Swapping residues in a nanobody against a helix-turn-helix regulator

Our target is a helix-turn-helix transcriptional regulator from Moraxellaceae.

Here is its sequence: MNTHTPAQQATQPPITLPLDGLSRASQLLPFVGIGLSTLWKWTRAGKFPQPIKLSPTITVWKNKDVHAWLNQQAQLADSLPASNDDTNAGGVA

And here is the starting nanobody, numbered sequentially rather than by an antibody scheme: EVQLQASGGGLVQAGGSLRLSCAASRSLLEFLYLGWYRQAPGKQRELVASILGAIILKYPDSVKGRFAISRDNAENTVYLQMNSLKPEDTAVYYCNTRDLDGEQFWGQGTQVTVSS

Computed backbone of the complex, before any changes:
Amino acid sequence: MNTHTPAQQATQPPITLPLDGLSRASQLLPFVGIGLSTLWKWTRAGKFPQPIKLSPTITVWKNKDVHAWLNQQAQLADSLPASNDDTNAGGVA
Amino acid sequence: EVQLQASGGGLVQAGGSLRLSCAASRSLLEFLYLGWYRQAPGKQRELVASILGAIILKYPDSVKGRFAISRDNAENTVYLQMNSLKPEDTAVYYCNTRDLDGEQFWGQGTQVTVSS
């Protein structure tokens, strides 16, 4: 488990998302590294974890779902090593 | 769609440094994955650094400790700082991003040549 951050939390990325519990969009954006409009675009398209409406004005996401989603995206990035450089030669087959 | 423009390549002596830039035509906050790749003649393109969201995702062992990826959201630019360059780092370097549907966007490559 050799993290990319040498001294565990010495460099304070201010953004850690707890492993459990619920978070609002403002907590997610810095952690996921995207903008608010993108977060909602992906959510409406079913490409980001489904939120929970706690009230008409409060929408949250389960932290566990966000972590799992991001881990899935990281695994997908690792499984396509050359960005499909020659795997996308579909026009030649 | 997004247009990417990689720049900053050139000729450098072994042990030297270069910083590559990749300028994006749209906000980097619209993309989750950002990566730098390289391809030497006769070899497959390989990852040299990547960011997933706000987190540095990966450096292969061949560049770990020598290369550093970063992003500047205000400038819509991804950087690759390359230190302690070796002749085996000679390659065309490309930047890349993806949308969630798996569509990839590549910049034009920039040549890095490291002489011994």
């Amino acid at each position: 488990m050799n993290t990319h951050t040498p001294a565990q939390q010495a460099t304070q990325p201010p953004i850690t998302l707890p492993l459990d519990g619920l978070s609002r969009a403002s907590q997610l954006l810095p952690f996921v590294g995207i903008g608010l409009s993108t977060l909602w675009k992906w959510t409406r398209a079913g490409k980001f974890p489904q939120p929970i409406k706690l009230s008409p004005t409060i929408t949250v996401w389960k932290n566990k779902d966000v972590h799992a989603w991001l881990n899935q995206q990281a695994q997908l990035a690792d499984s396509l090593p050359a960005s499909n450089d020659d795997t996308n030669a579909g026009g030649v087959a | 769609e997004v247009q990417l423009q990689a720049s900053g390549g050139g000729l450098v002596q072994a042990g030297g440094s270069l910083r590559l830039s990749c300028a994006a035509s749209r906000s980097l906050l619209e993309f989750l994955y950002l990566g730098w790749y390289r391809q030497a003649p006769g070899k497959q393109r390989e990852l040299v650094a990547s960011i997933l969201g706000a987190i540095i995702l990966k450096y292969p062992d061949s560049v770990k400790g020598r290369f550093a990826i970063s992003r500047d959201n205000a400038e819509n630019t991804v950087y690759l700082q390359m230190n302690s360059l070796k002749p085996e780092d000679t390659a065309v370097y490309y930047c890349n991003t993806r949308d969630l549907d798996g569509e990839q966007f590549w910049g034009q490559g920039t040549q890095v040549t490291v002489s011994s």

All the structures and effects we discuss are a model's predictions, and real binding may differ.

We begin with L52N/L100D. Should this pair be adopted, the target is expected to be held more weakly. The binder's L52 lies against target L70, Q73 and A74, whereas asparagine reaches only A74. At binder position 100, aspartate forms salt bridges with target K41 and K47 but gives up W69, and the pose shifts. The new charge pairs apparently cannot repay the lost hydrophobic contact.

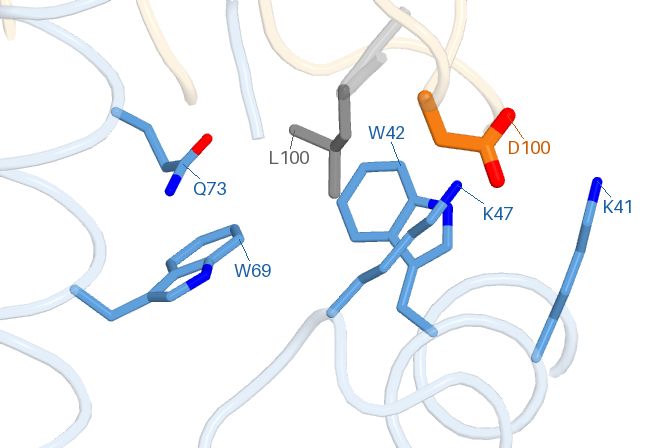
Here is L100D, old side chain gray and new orange, with target K41, W42, K47 and W69 in blue. These views use one predicted model apiece and draw its polar contacts as dashes; a bond that most other predictions lack is treated as absent in the text.

Next the binder is altered by R98E, and its predicted grip loosens greatly. The arginine only grazes target A77 and L80, and glutamate grazes L80 alone, in a shifted pose. So small a loss hardly explains the result, though negative charge may be unwelcome near target D78.

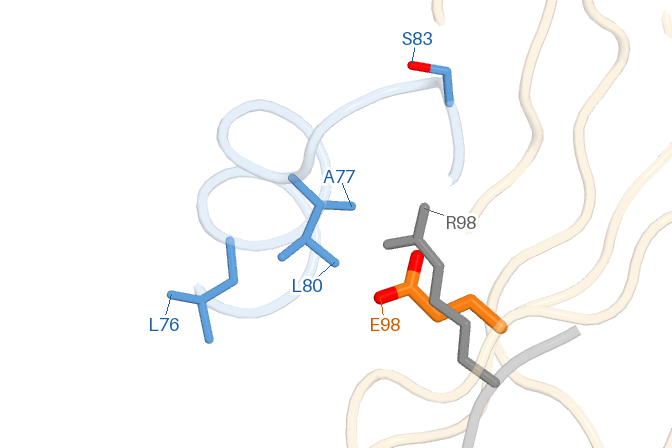
We see R98E beside target A77 and L80.

The L32E/Y33R variant is predicted to bind far less avidly than the current lead, still our starting sequence. The binder's L32 nestles among target W42, W69, L70 and Q73, while its Y33 rests on target A77. With both charged, the nanobody cannot be placed reliably. Burying charge here is probably costly, but we cannot separate the two swaps.

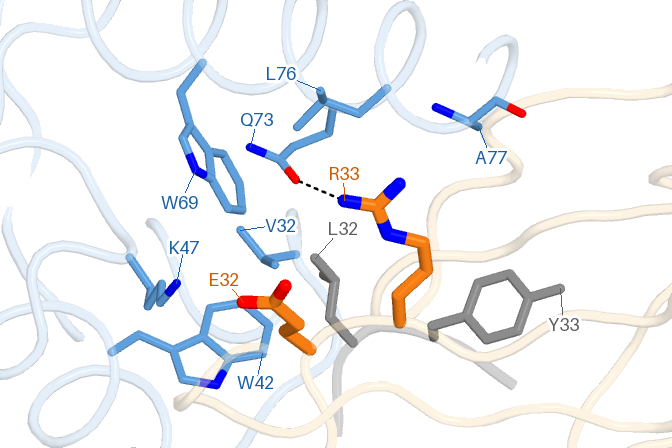
L32E/Y33R appears with target W42, W69, Q73 and A77.

E30D/L100I makes predicted binding much the same. Isoleucine keeps the leucine's contacts with target W42, K47 and W69, suggesting that either hydrophobic shape will serve. In CDR1, aspartate trades the glutamate's light touch on target T38 and W42 for a hydrogen bond to T38. We keep neither swap.

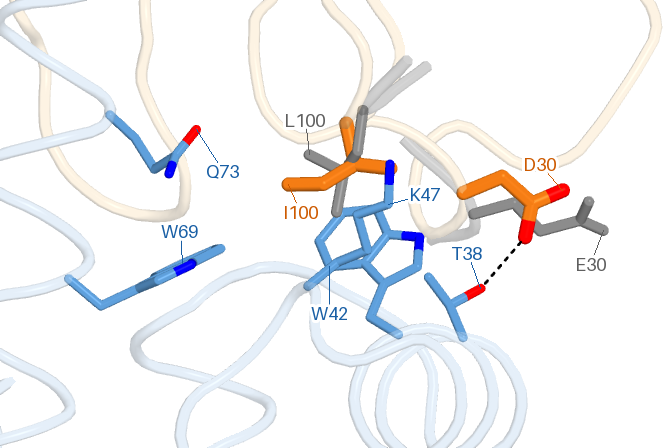
This is E30D/L100I with target T38, W42, K47 and W69.

Carrying L32F/L57I, the nanobody is modelled to bind worse than the current lead. Phenylalanine retains the leucine's partners and adds target V32, but the pose moves and binder position 57 lets go of target A74. The ring may be too bulky, although the contacts alone do not settle it.

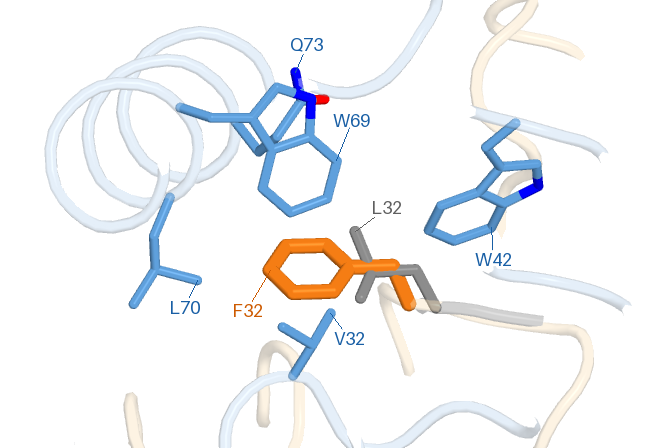
L32F is shown among target V32, W42, W69, L70 and Q73.

Should we adopt F31Q/D101N, we can expect a weaker hold on the target. Binder position 31 skims target G33 and I34 with either side chain. The clearer change is in CDR3, where the salt bridge from D101 to target K47 becomes a hydrogen bond. The pose shifts, and losing that charge pair plausibly contributes to the decline.

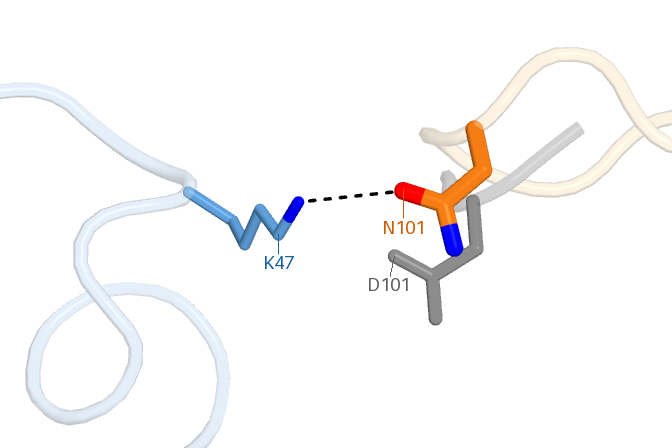
Here we have D101N and target K47.

Now L29D alters the binder, and its computed grip stays about as it was. Like leucine, aspartate lies against target I34 and G35 and bonds to G35 backbone to backbone, which needs no particular side chain. The pose adjusts, adding hydrogen bonds to target T38 and G33 without evident benefit, so the current lead stands.

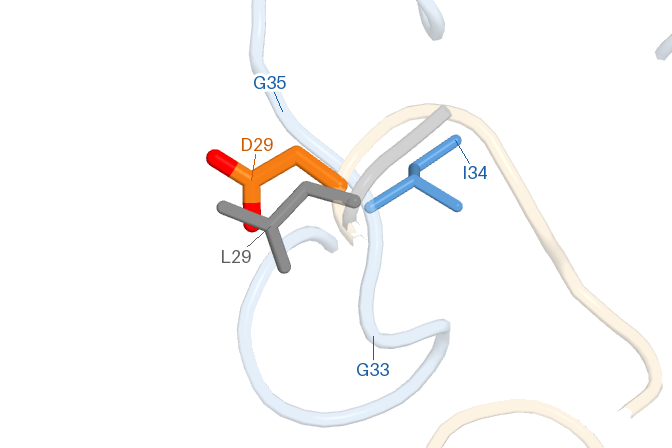
L29D sits beside target G33, I34 and G35.

The L29F/L32I design is expected to bind less avidly than the current lead. Phenylalanine preserves the contacts of binder position 29. Isoleucine at 32 keeps target W42 and W69 but loses L70 and Q73 as the pose shifts. Branching close to the backbone may fit this site poorly.

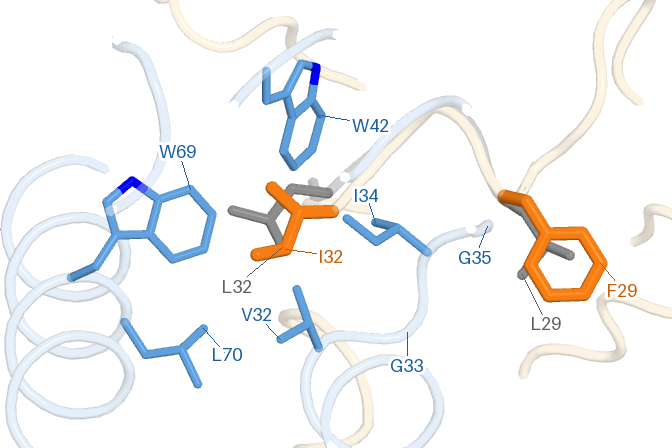
We see L29F/L32I with target I34, G35, W42 and W69.

Y33D/R98L makes predicted binding much weaker. Both original side chains lie by target A77, the tyrosine firmly and the arginine loosely. The variant has no dependable bound arrangement, so we can only suspect that replacing an aromatic ring with a small acid removes useful cover from that helix.

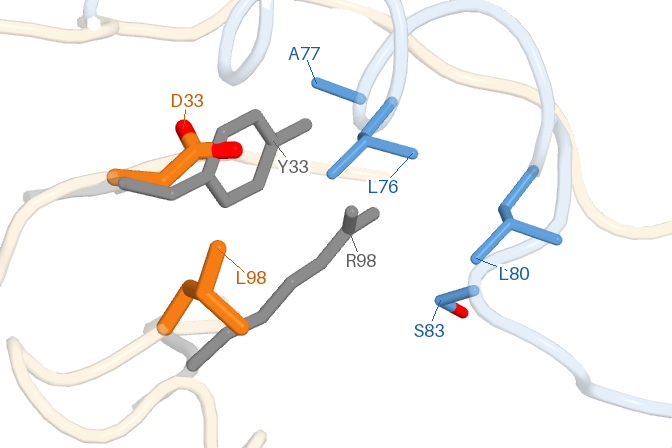
Y33D/R98L is laid onto the earlier pose, near target A77 and L80.

Carrying R98K, the nanobody is predicted to bind better than the current lead. Where arginine merely brushes target A77 and L80, lysine settles against both, and a shift in pose brings binder A54 onto target I15. The slimmer side chain seems to fit more closely while keeping the positive charge. This design becomes the current lead.

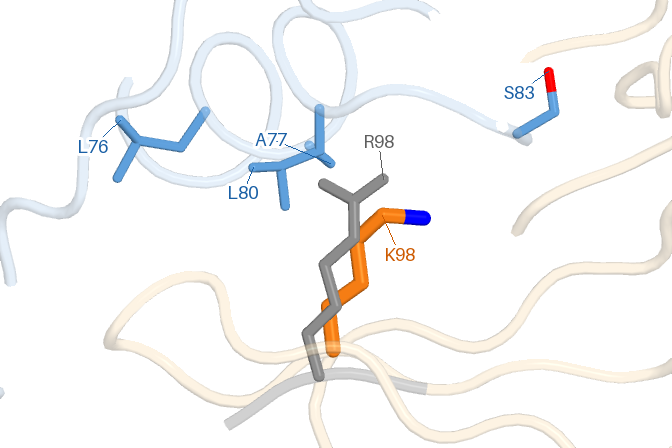
R98K appears with target L76, A77, L80 and S83.

Should G53D be added, the target is expected to be held far more weakly. This CDR2 glycine sits just within reach of target F31, V32 and G33. With aspartate, the model finds no convincing placement, perhaps because there is no room for a side chain.

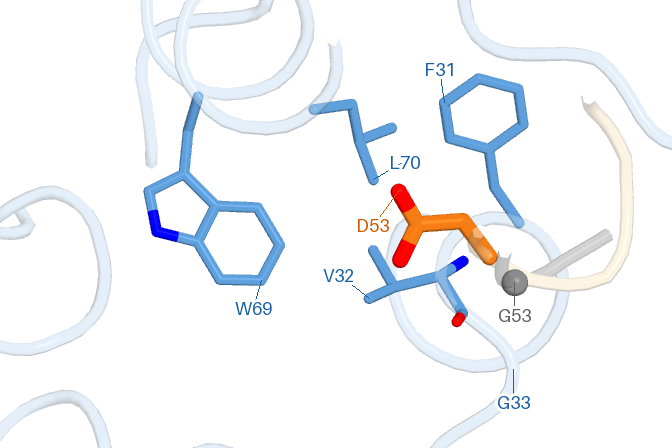
G53D is overlaid on the earlier pose, beside target F31, V32 and G33.

The binder is next altered by L100R/D101N, and its modelled grip slackens sharply. These swaps remove both the leucine against target W42 and W69 and the acid paired with target K47. No trustworthy pose emerges, but an arginine so near that lysine would plausibly be repelled.

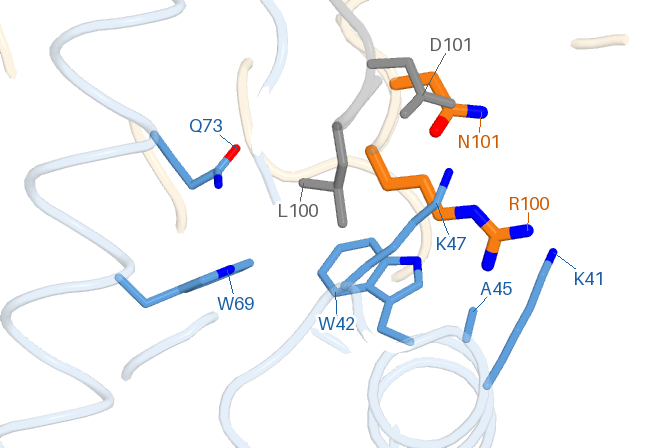
L100R/D101N is set on the earlier pose, with target W42, K47 and W69.

The L32T/L100E variant is predicted to bind much less avidly than the current lead. Binder position 32 abandons target W69, L70 and Q73 and meets only W42. Glutamate at 100 also leaves W69, forming a salt bridge with target K41 and hydrogen bonds to T38 and W42. The nanobody docks differently, as though the two leucines had been anchoring it.

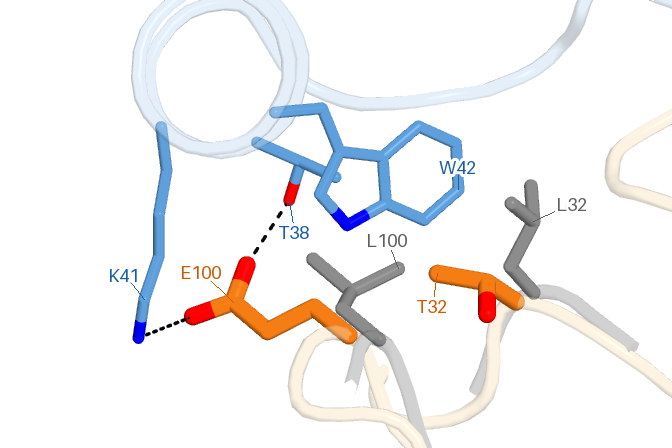
L32T/L100E is shown by target T38, K41 and W42, with the old binder laid onto the new pose.

L32V/A54Y makes computed binding far weaker. In the current lead, L32 reaches target W69, L70 and Q73, while A54 tucks against target I15 and F31 and bonds to the latter's backbone. The variant's placement is uncertain. Valine may be too short, tyrosine too large, or both.

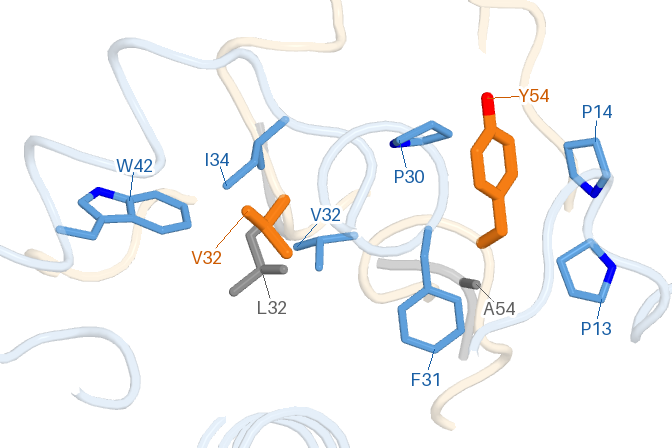
Here is L32V/A54Y with target P30, F31, V32 and W42.

Carrying L34F/E103K, the nanobody is expected to bind better than the current lead. Neither position touches the target consistently, before or after. Elsewhere, the binder's framework residues R45 and W106 gain contact with target A82 and S83, respectively. The effect may be indirect, through loop shape or overall charge, and we cannot credit either swap alone. Both go forward.

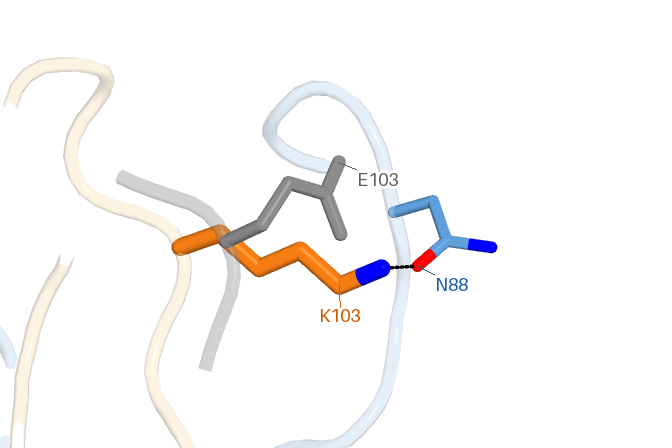
E103K is drawn with target N88.

Should G53Y be adopted, the predicted hold will be far weaker. Glycine's light contact with target F31, V32 and G33 again gives way to an unreliable pose. Since an acid and an aromatic fare alike, this spot probably needs glycine's small size or backbone freedom.

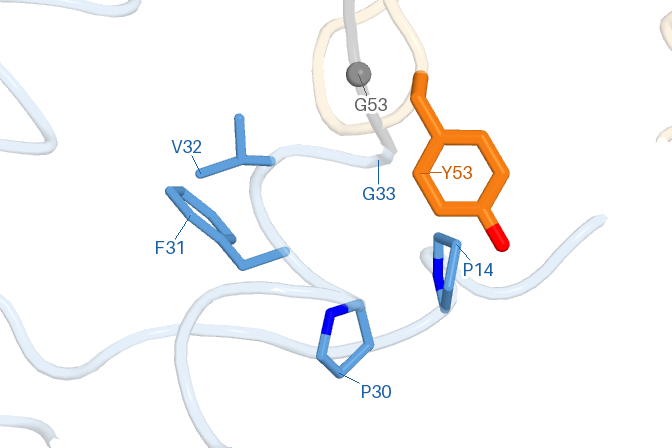
We see G53Y near target F31, V32 and G33.

With the binder altered by L29Y/E30H, its expected grip is essentially unchanged. Tyrosine maintains the contacts with target I34 and G35, including the backbone bond, and histidine forms a hydrogen bond to target T38, which glutamate only brushes. This stretch of CDR1 again looks tolerant, and we stay with the current lead.

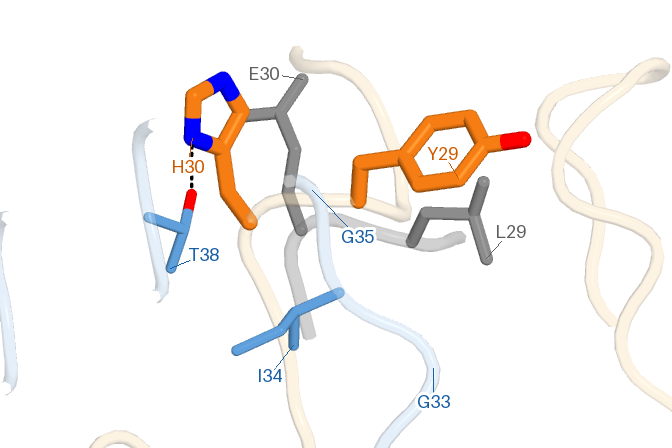
L29Y/E30H appears alongside target I34, G35 and T38.

The I55V/L57T design is predicted to bind more avidly than the current lead. Valine keeps the isoleucine's contact with target F31 and adds I15, while threonine gives up the leucine's contact with target A74. In the shifted pose, binder K58 forms a salt bridge with target D78. The smaller side chains may together let CDR2 seat better, and we keep both.

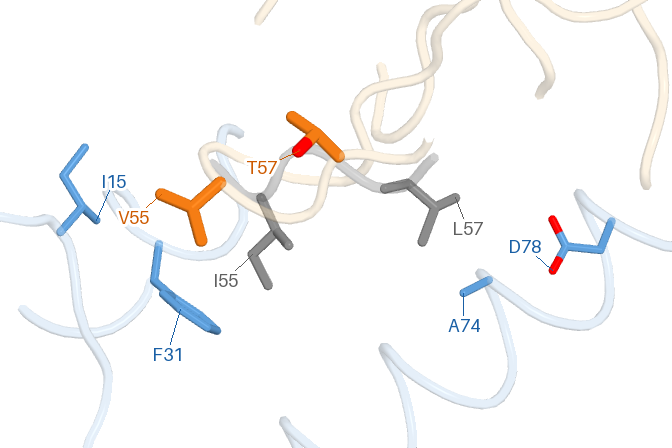
This is I55V/L57T with target I15, F31, A74 and D78.

F31R/A54Y makes modelled binding much weaker. Binder position 31 stays at the fringe of the interface. Tyrosine at 54 meets target I15 and G33 but loses alanine's contact and backbone bond with target F31. Binder L32 also leaves target W42, and binder V55 leaves target I15, suggesting that the larger ring disturbs the surrounding fit, though arginine may share the blame.

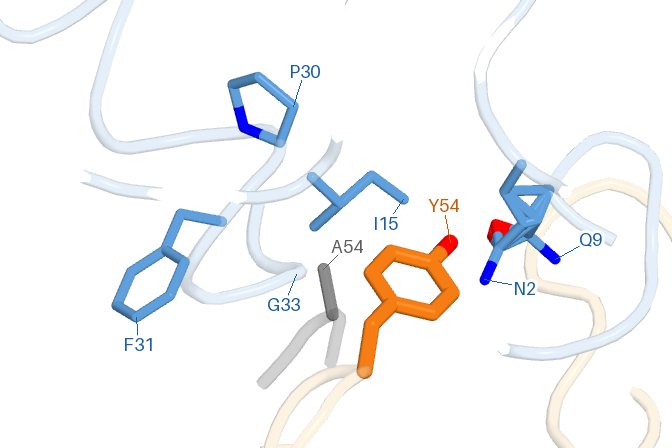
A54Y is shown with target I15, F31 and G33.

Our best design therefore carries L34F/I55V/L57T/R98K/E103K. It is predicted to bind far better than the start, with a confidently modelled interface.

Here is its sequence: EVQLQASGGGLVQAGGSLRLSCAASRSLLEFLYFGWYRQAPGKQRELVASILGAVITKYPDSVKGRFAISRDNAENTVYLQMNSLKPEDTAVYYCNTKDLDGKQFWGQGTQVTVSS

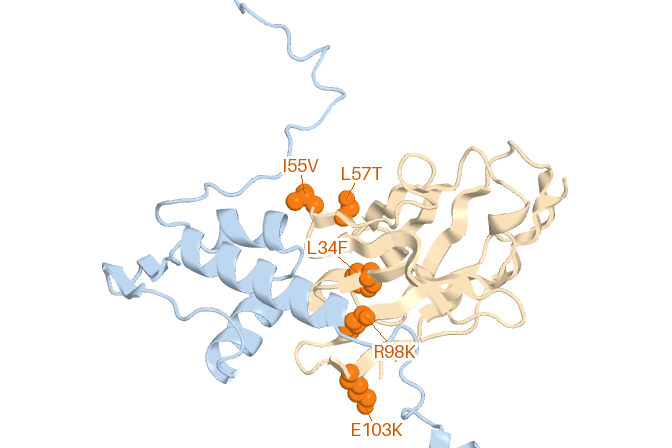
In the whole complex, the target is pale blue, the binder pale orange, and the changed side chains are orange spheres.

So what does this target want? The predictions favor a hydrophobic center, with the binder's L32 and a leucine or isoleucine at 100 against target W42 and W69. Beside them, binder L52 and Y33 cover the target helix from L70 to A77. Around that center, they favor binder D101 paired with target K47, binder K58 paired with target D78, and lysine at 98 against target A77 and L80.

In CDR2 the preference is for small residues: glycine at 53, alanine at 54, and valine with threonine at 55 and 57. Binder F34 and K103 help as a pair, apparently indirectly, while positions 29 and 30 accept varied chemistry. The predictions argue against replacing the binder's G53 or putting an acid at 98. On the evidence of paired swaps, they also discourage bulk at 54, charge at 33 or 100, neutralizing D101, and moving away from leucine at 32.